# Designing a nanobody against a Dothideomycetes peptide hydrolase

The target is a peptide hydrolase from the Dothideomycetes fungi, and the sequence used may be just one domain of it. Its binding site is mostly helical, with aromatic and aliphatic side chains bordered by charged ones. The binder is a 112-residue nanobody. All structures and outcomes here are model predictions, untested in the laboratory.

Target sequence: MGGSSTNVDGVGALNYQRALDIARNTEGDLDPNVRDYLERVLAEIWSRVQQHPDSYVLSKDEFAVFNFYVRRFEGHPESEAAIARYWQSAQEPSRT

Starting nanobody: EVQLVESGGGLVQAGGSLRLSCVASGITVEKRAIAWYRQPPGNERDWVATIVGKLTVYADSVKGRFTVSRDNAKNTLYLQMNSLEPEDTATYYCWDFWNEIWGQGTLVTVSS

Backbone model:
Amino acid sequence: MGGSSTNVDGVGALNYQRALDIARNTEGDLDPNVRDYLERVLAEIWSRVQQHPDSYVLSKDEFAVFNFYVRRFEGHPESEAAIARYWQSAQEPSRT
Amino acid sequence: EVQLVESGGGLVQAGGSLRLSCVASGITVEKRAIAWYRQPPGNERDWVATIVGKLTVYADSVKGRFTVSRDNAKNTLYLQMNSLEPEDTATYYCWDFWNEIWGQGTLVTVSS
């Protein structure tokens, strides 16, 4: 059956915001495909942070993923520095 | 409905201290990235501090003078402001990152 790839391969692989929106609105266990997507994205973001631990600035979408997993990174100096840089850089209030 | 309500602002002399509160409803502050911003008269809003989980981060202009804390039982954030300077005069807002919602603000005036 050639289902339209409405979820994992066609759409979910390209959309942080959709995966986060699903996670944000899910009570209980997260859909395994959404969880696996977010874990993969998190690993990619973490790799970029570790390559430039003194300078990498998270985008808003990257920070949103990082914040979803913040308990995992509490106490880790490089993650705390990346979070601080996000907020200390030019961040946008909600009006835009 | 998500609401954030700031309080605790007022007039204080330079060198003094003040504690602001941000009471939240419709969200649990423990699990949220929530920030304090301030808007000096005639200027744009400036970021002051953010709490994310157990991590607190501060703008350079307030480091060492301001402290954010959280009381999860009261669903409230606090901004403890010490060694206040006239430049700290502003309306202070709390802001929820996820919902992009502002509180109404509380005015702090620091006189010399």

Numbering is sequential along each chain and follows no antibody scheme. At the start, nanobody Ala35, Trp47, Thr50, Trp95 and Phe97 surround target Trp87. CDR2 extends to target Val70, Glu74 and Ile83, while CDR3 reaches target Arg24 and Lys60. Each round mutates the nanobody and compares it with the reference, the best design so far.

## Round 1

Thr50 to His in CDR2 accompanies Phe97 to Leu and Trp98 to Tyr in CDR3. In the reference, Thr50 rests on target Trp87, Phe97 on target Lys60, Phe63, Ala64 and Trp87, and Trp98 on target Arg24.

The variant is expected to be a much weaker binder, and has no reliable pose. Two neighbours of target Trp87 change together, which may spoil the fit around its ring.

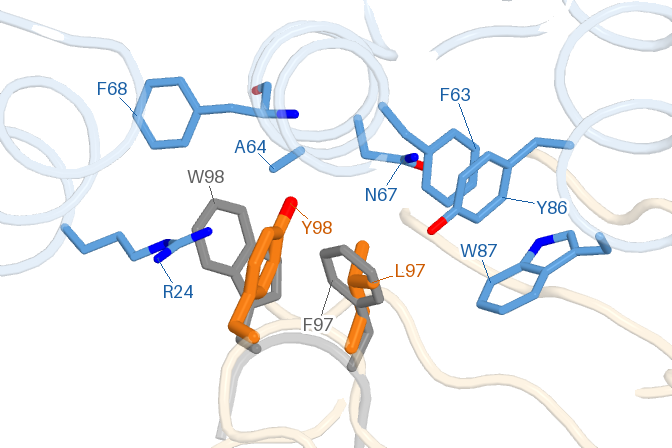
Trp98 to Tyr and Phe97 to Leu near target Arg24, Phe63 and Trp87, with old side chains in gray, new ones in orange and target residues in blue. Only one of the repeated predictions is pictured each time, with dashes for its possible hydrogen bonds; some don't hold up in repeat predictions, and the text doesn't count them.

## Round 2

The mutations are Leu55 to Trp and Phe97 to Tyr. Leu55, in CDR2, lies against target Glu80 and Ile83, and Phe97 bridges target Phe63 and Trp87.

This pair is predicted to weaken binding sharply, leaving the complex uncertain. Tyrosine may put a hydroxyl into a largely nonpolar space, or tryptophan may be too bulky at 55.

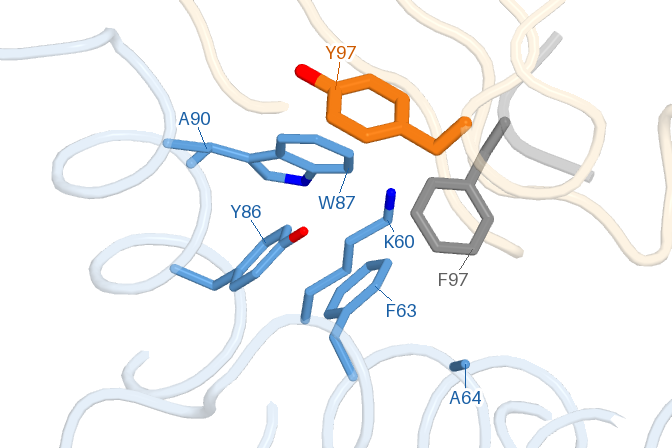
Phe97 to Tyr among target Lys60, Phe63, Tyr86 and Trp87.

## Round 3

This round combines Thr50 to Ile, Val52 to Phe, Trp95 to Tyr and Trp98 to Tyr. Thr50 and Trp95 touch target Trp87, Val52 meets target Phe63, Val70 and Ile83, and Trp98 meets target Arg24.

A far weaker binder is expected, and no convincing pose emerges. The larger residues at 50 and 52 are hydrophobic, but may not match the shape of the surface.

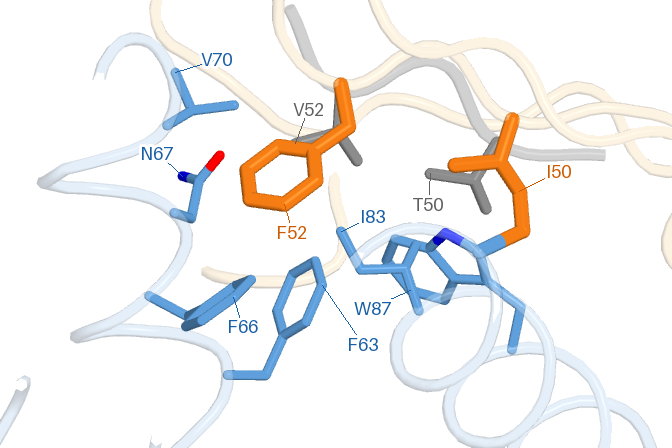
Val52 to Phe and Thr50 to Ile beside target Phe63, Val70, Ile83 and Trp87.

## Round 4

Three side chains shrink: Thr50 to Ser, Val52 to Ala and Phe97 to Leu. Together the originals cover the target's hydrophobic patch of Phe63, Val70, Ile83 and Trp87.

The mutations are predicted to weaken binding greatly, and the nanobody cannot be placed reliably. Trimming may leave gaps, so with round 3 this suggests a need for close fit.

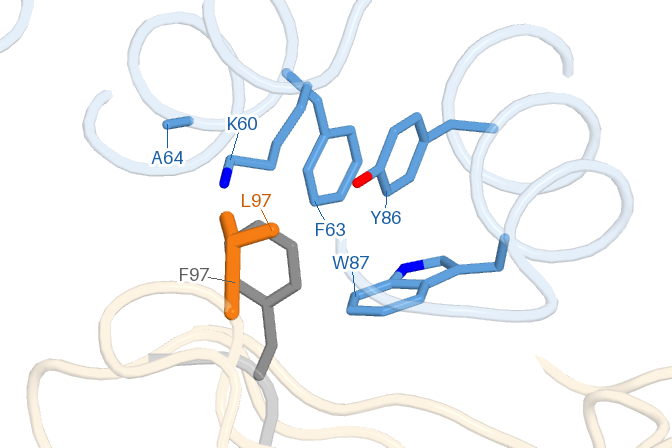
Phe97 to Leu next to target Phe63, Ala64 and Trp87.

## Round 5

Gly53 to Leu and Tyr58 to Asn both fall in CDR2. Gly53 only grazes target Val70 and Glu74, and Tyr58 has marginal contact with target Gln88.

The variant is expected to be a stronger binder and becomes the reference. Leu53 packs against target Val70, Arg71 and Glu74, while Asn58 stays peripheral. Nanobody Tyr37 gains contact with target Pro93, and Trp98 with target Leu20. Packing is lost between nanobody Trp47, Val52 and Lys54 and target Gln91, Phe63 and Glu74, respectively. Leucine probably helps by covering surface that glycine leaves bare, though neither mutation is tried alone.

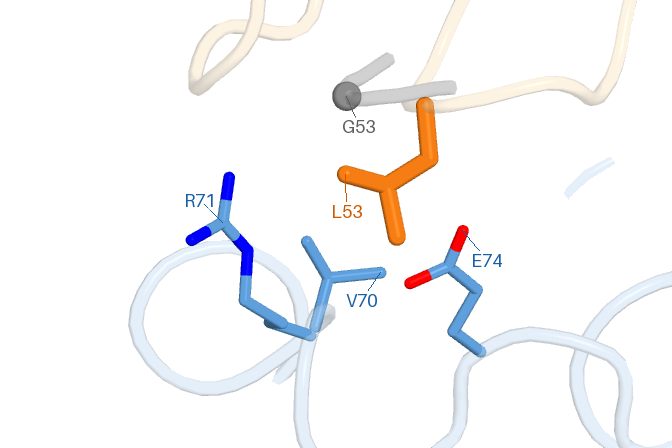
Gly53 to Leu beside target Val70, Arg71 and Glu74.

## Round 6

Thr50 to Glu is paired with Val57 to Tyr. Thr50 adjoins target Trp87, and Val57 sits on target Ala84 and Gln88.

Binding is predicted to weaken substantially, with no dependable pose. Burying a carboxylate beside tryptophan is likely costly, and tyrosine may crowd the target helix.

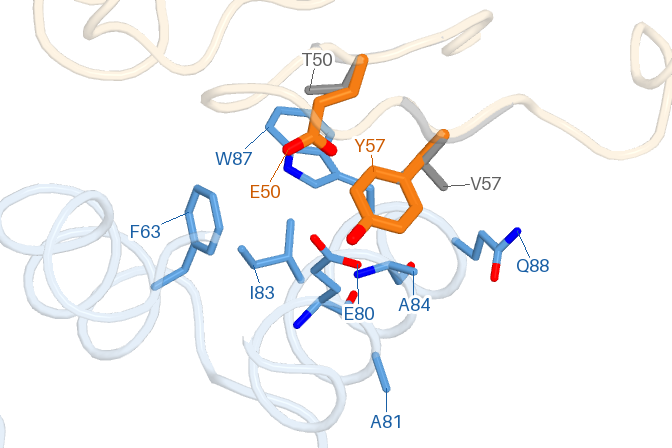
Val57 to Tyr and Thr50 to Glu, overlaid on the reference pose, near target Ala84, Trp87 and Gln88.

## Round 7

The set is Thr50 to Ala, Val52 to Ile, Leu53 to Glu and Phe97 to Ala. Thr50 touches target Trp87, Val52 target Val70, and Leu53 target Val70, Arg71 and Glu74. Phe97 contacts target Lys60, Phe63, Ala64, Tyr86 and Trp87.

The result is expected to be a much weaker binder, with its orientation unresolved. Removing the ring at 97 plausibly leaves a cavity, and Glu53 could repel target Glu74 despite the nearby Arg71.

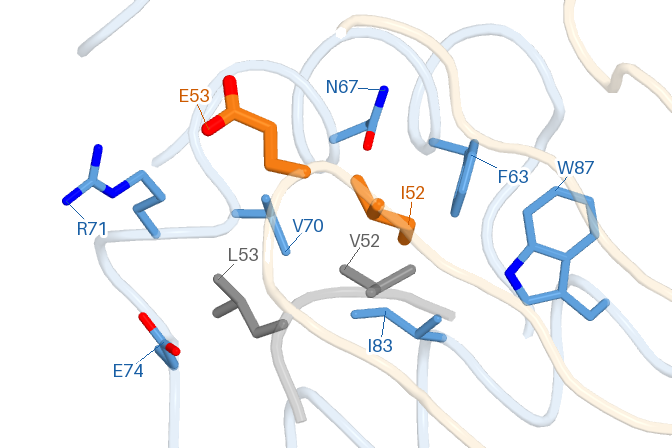
Val52 to Ile and Leu53 to Glu near target Val70, Arg71, Glu74 and Ile83.

## Round 8

Ala35 to Asp in CDR1 joins Phe97 to Tyr. Both original residues lie against target Trp87.

These mutations are predicted to weaken binding severely, and the pose is uncertain. Each adds polarity where the target offers mostly hydrocarbon, so either could lose water without gaining a partner.

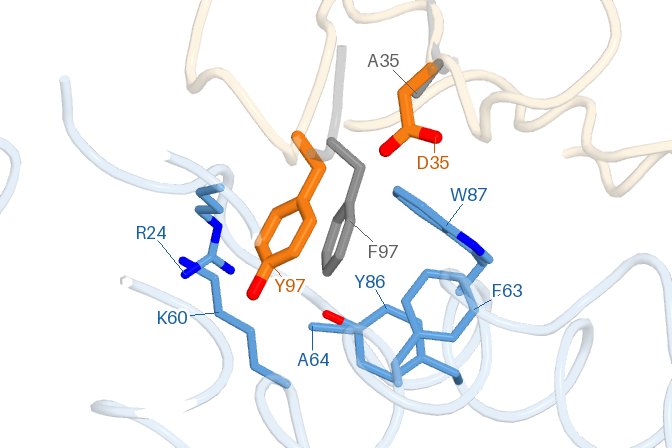
Phe97 to Tyr and Ala35 to Asp, overlaid on the reference pose, near target Phe63, Tyr86 and Trp87.

## Round 9

Here the mutations are Val57 to Ser, Asn58 to Arg and Phe97 to Leu. Val57 covers target Ala84 and Gln88, Asn58 brushes that glutamine, and Phe97 sits among the target's aromatic rings.

A considerably weaker binder is expected, without a trustworthy pose. Leu97 is shared with rounds 1 and 4, suggesting that a branched chain substitutes poorly for the flat ring.

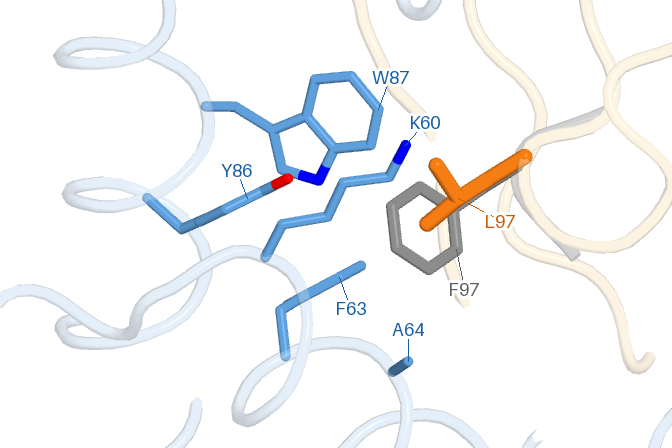
Phe97 to Leu, overlaid on the reference pose, among target Phe63, Tyr86 and Trp87.

## Round 10

Each CDR receives one mutation: Ala33 to Pro, Leu55 to Gln and Trp98 to Tyr. Ala33 touches target Phe63, and Leu55 target Glu80 and Ile83. Trp98 lies along target Leu20, Ala23, Arg24 and Phe68, with a backbone hydrogen bond to that arginine.

The combination is predicted to strengthen binding and is carried forward as the reference. Pro33 reaches target Asn67 as well as Phe63. Gln55 keeps its packing and hydrogen-bonds to the backbone of target Glu80. Tyr98 packs on target Arg24, Ala64 and Asn67, and hydrogen-bonds to Asn67 and the backbones of Ala64 and Phe68. Nanobody Trp47 regains target Gln91, while nanobody Arg32 comes close to the similarly charged target Arg24.

Tyrosine seems suited to a spot offering both packing and polar partners, although the credit is shared. Its companion mutations may therefore explain rounds 1 and 3.

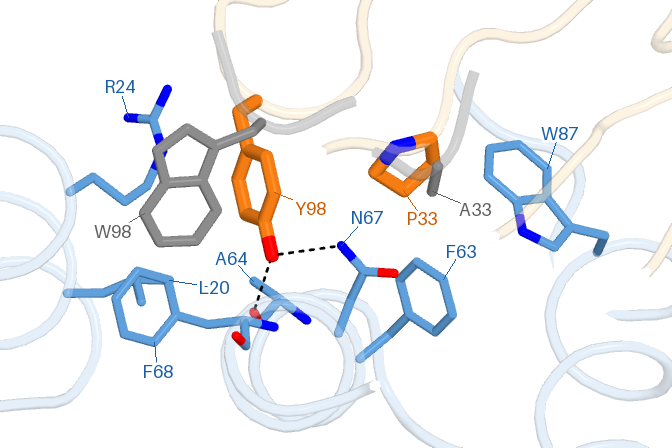
Trp98 to Tyr and Ala33 to Pro near target Arg24, Phe63, Ala64, Asn67 and Phe68.

## Round 11

Thr50 to His comes with Asn99 to Lys in CDR3. Thr50 packs on target Trp87, and Asn99 hydrogen-bonds to target Arg24.

The variant is expected to be a far weaker binder. His50 touches and hydrogen-bonds to target Trp87, and Lys99 hydrogen-bonds to target Asn25, but nanobody Phe97 loses contact with Trp87. Histidine may disturb the aromatic packing by more than its new bond repays.

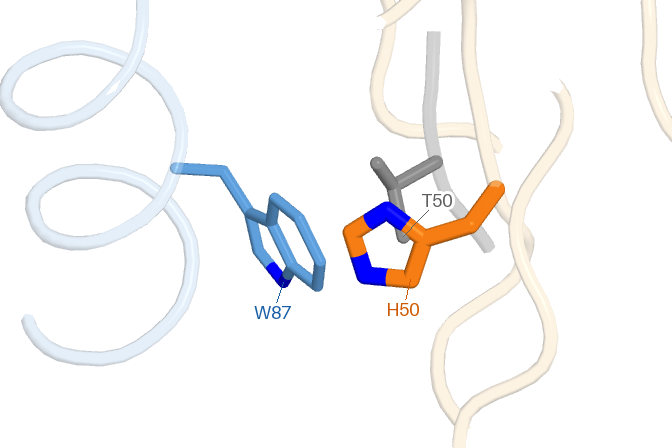
Thr50 to His against target Trp87.

## Round 12

This variant carries Thr50 to Glu, Phe97 to Asn and Asn99 to Leu. Thr50 and Phe97 flank target Trp87, while Asn99 bonds to target Arg24.

It is predicted to weaken binding drastically, and no pose is well supported. A charge at 50 and a small amide at 97 probably suit the hydrophobic centre poorly.

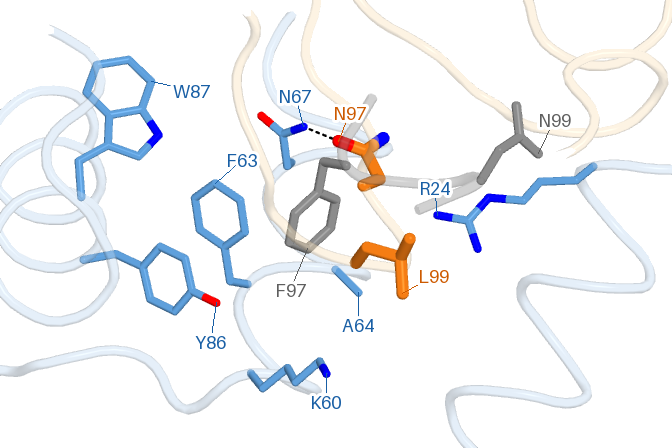
Phe97 to Asn and Asn99 to Leu near target Arg24, Phe63 and Trp87.

## Round 13

Leu53 to Gly, Gln55 to Leu and Tyr98 to Trp restore starting residues, alongside Glu100 to Asp. Leu53 covers target Val70, Arg71 and Glu74, and Gln55 bonds to target Glu80. Tyr98 bonds around target Asn67, and Glu100 forms a salt bridge with target Lys60.

A much weaker binder is expected, with no settled pose. The reversions remove the side chain at 53 and the hydroxyl at 98, and the shorter aspartate may struggle to reach the lysine.

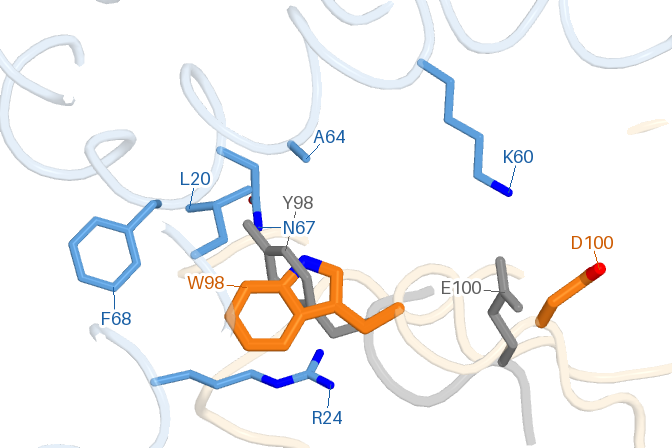
Tyr98 to Trp and Glu100 to Asp near target Arg24, Lys60 and Asn67.

## Round 14

The mutations are Gln55 to Trp, Val57 to Thr, Trp95 to Phe and Tyr98 to Glu. The originals contact target Glu80 and Ile83, Ala84 and Gln88, Trp87, and Arg24, Ala64, Asn67 and Phe68, respectively.

Together they are predicted to weaken binding heavily, leaving the pose in doubt. Smaller residues at 95 and 98 may sacrifice aromatic packing, but no single cause can be separated.

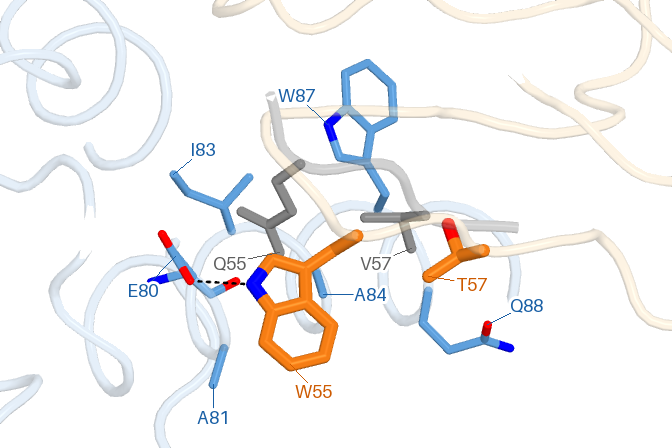
Gln55 to Trp and Val57 to Thr along target Glu80, Ile83, Ala84 and Gln88.

## Round 15

Arg32 to Ser in CDR1 accompanies Leu53 to Met, Gln55 to Leu and Asn99 to Lys. Arg32 lies near target Arg24, to which Asn99 hydrogen-bonds. Leu53 packs on target Val70, Arg71 and Glu74, and Gln55 on target Glu80 and Ile83.

This design is expected to be a stronger binder and takes over as the reference. Ser32 makes no lasting contact. Met53 and Leu55 keep their predecessors' packing, although the hydrogen bond at 55 disappears. Removing Arg32 may relieve repulsion, yet Lys99 puts another positive charge near target Arg24, so the contacts do not fully explain the gain. Since Lys99 is tolerated here, His50 is the likelier problem in round 11.

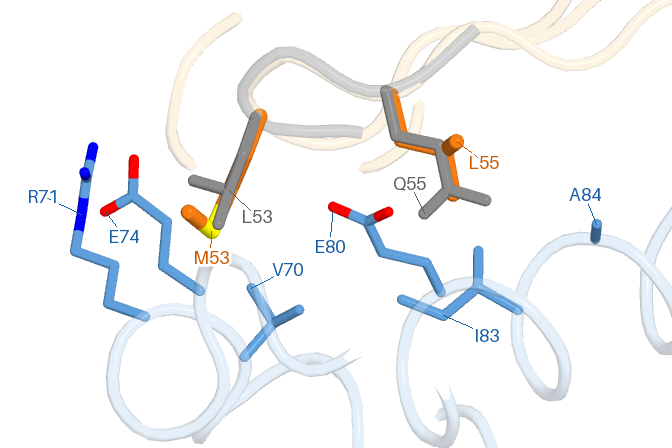
Leu53 to Met and Gln55 to Leu near target Val70, Arg71, Glu74, Glu80 and Ile83.

## Round 16

Thr50 to Ala, Val52 to Trp, Val57 to Leu and Lys99 to Arg are made together. Thr50 touches target Trp87, Val52 target Val70 and Ile83, and Val57 target Ala84 and Gln88. Lys99 sits near target Arg24.

The set is predicted to weaken binding greatly, and the nanobody shifts. Ala50 still meets target Trp87, Trp52 keeps only target Val70, Leu57 touches target Ile83 and Ala84, and Arg99 has no stable partner. Nanobody Pro33 gains target Trp87, while Tyr98 loses its bond to the target Phe68 backbone. The bulk at 52 may push the interface out of register.

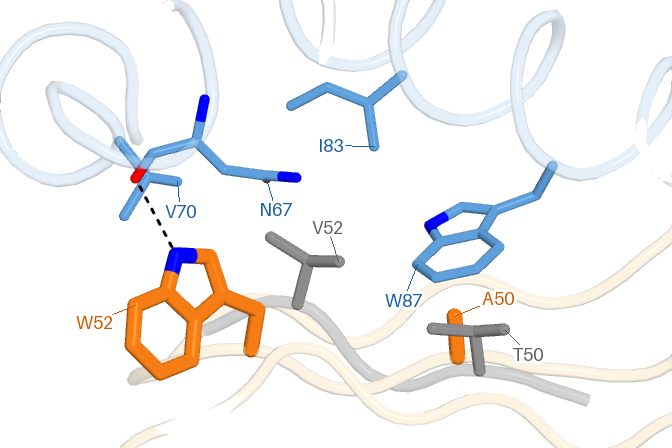
Val52 to Trp and Thr50 to Ala near target Val70, Ile83 and Trp87.

## The final design

The round 15 design is the best overall, with a confidently modelled interface, and is expected to be a much stronger binder than the start. It carries Arg32 to Ser, Ala33 to Pro, Gly53 to Met, Tyr58 to Asn, Trp98 to Tyr and Asn99 to Lys.

Final sequence: EVQLVESGGGLVQAGGSLRLSCVASGITVEKSPIAWYRQPPGNERDWVATIVMKLTVNADSVKGRFTVSRDNAKNTLYLQMNSLEPEDTATYYCWDFYKEIWGQGTLVTVSS

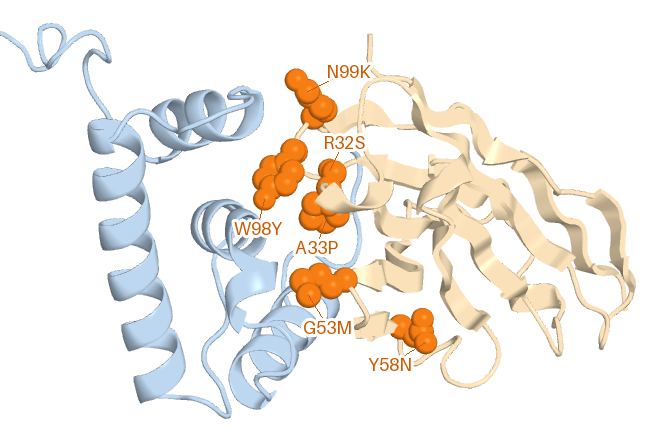
The final complex, with the target in pale blue, the nanobody in pale orange and side chains that differ from the start as orange spheres.

## What the target wants

The predictions favor preserving a close-fitting, mostly hydrophobic centre. Nanobody Ala35, Trp47, Thr50 and Trp95 enclose target Trp87, Phe97 covers target Phe63 and Tyr86, and Val52 and Val57 fit against target Ile83 and Ala84. Every variant altering position 35, 50, 52, 57, 95 or 97 is predicted to bind far more weakly, though none changes just one residue.

Around this centre, the favored designs have Leu or Met at 53 over target Val70 and Arg71, Leu or Gln at 55 on target Ile83, and Pro33 and Tyr98 beside target Asn67. At the rim, nanobody Glu30, Lys54 and Glu100 form modelled salt bridges with target Arg71, Glu74 and Lys60, respectively, and the backbone of nanobody Asn58 bonds to target Gln88.

The predictions argue against acidic residues beside target Trp87, large rings at nanobody positions 52, 55 and 57, and replacing Thr50 or Phe97, even conservatively.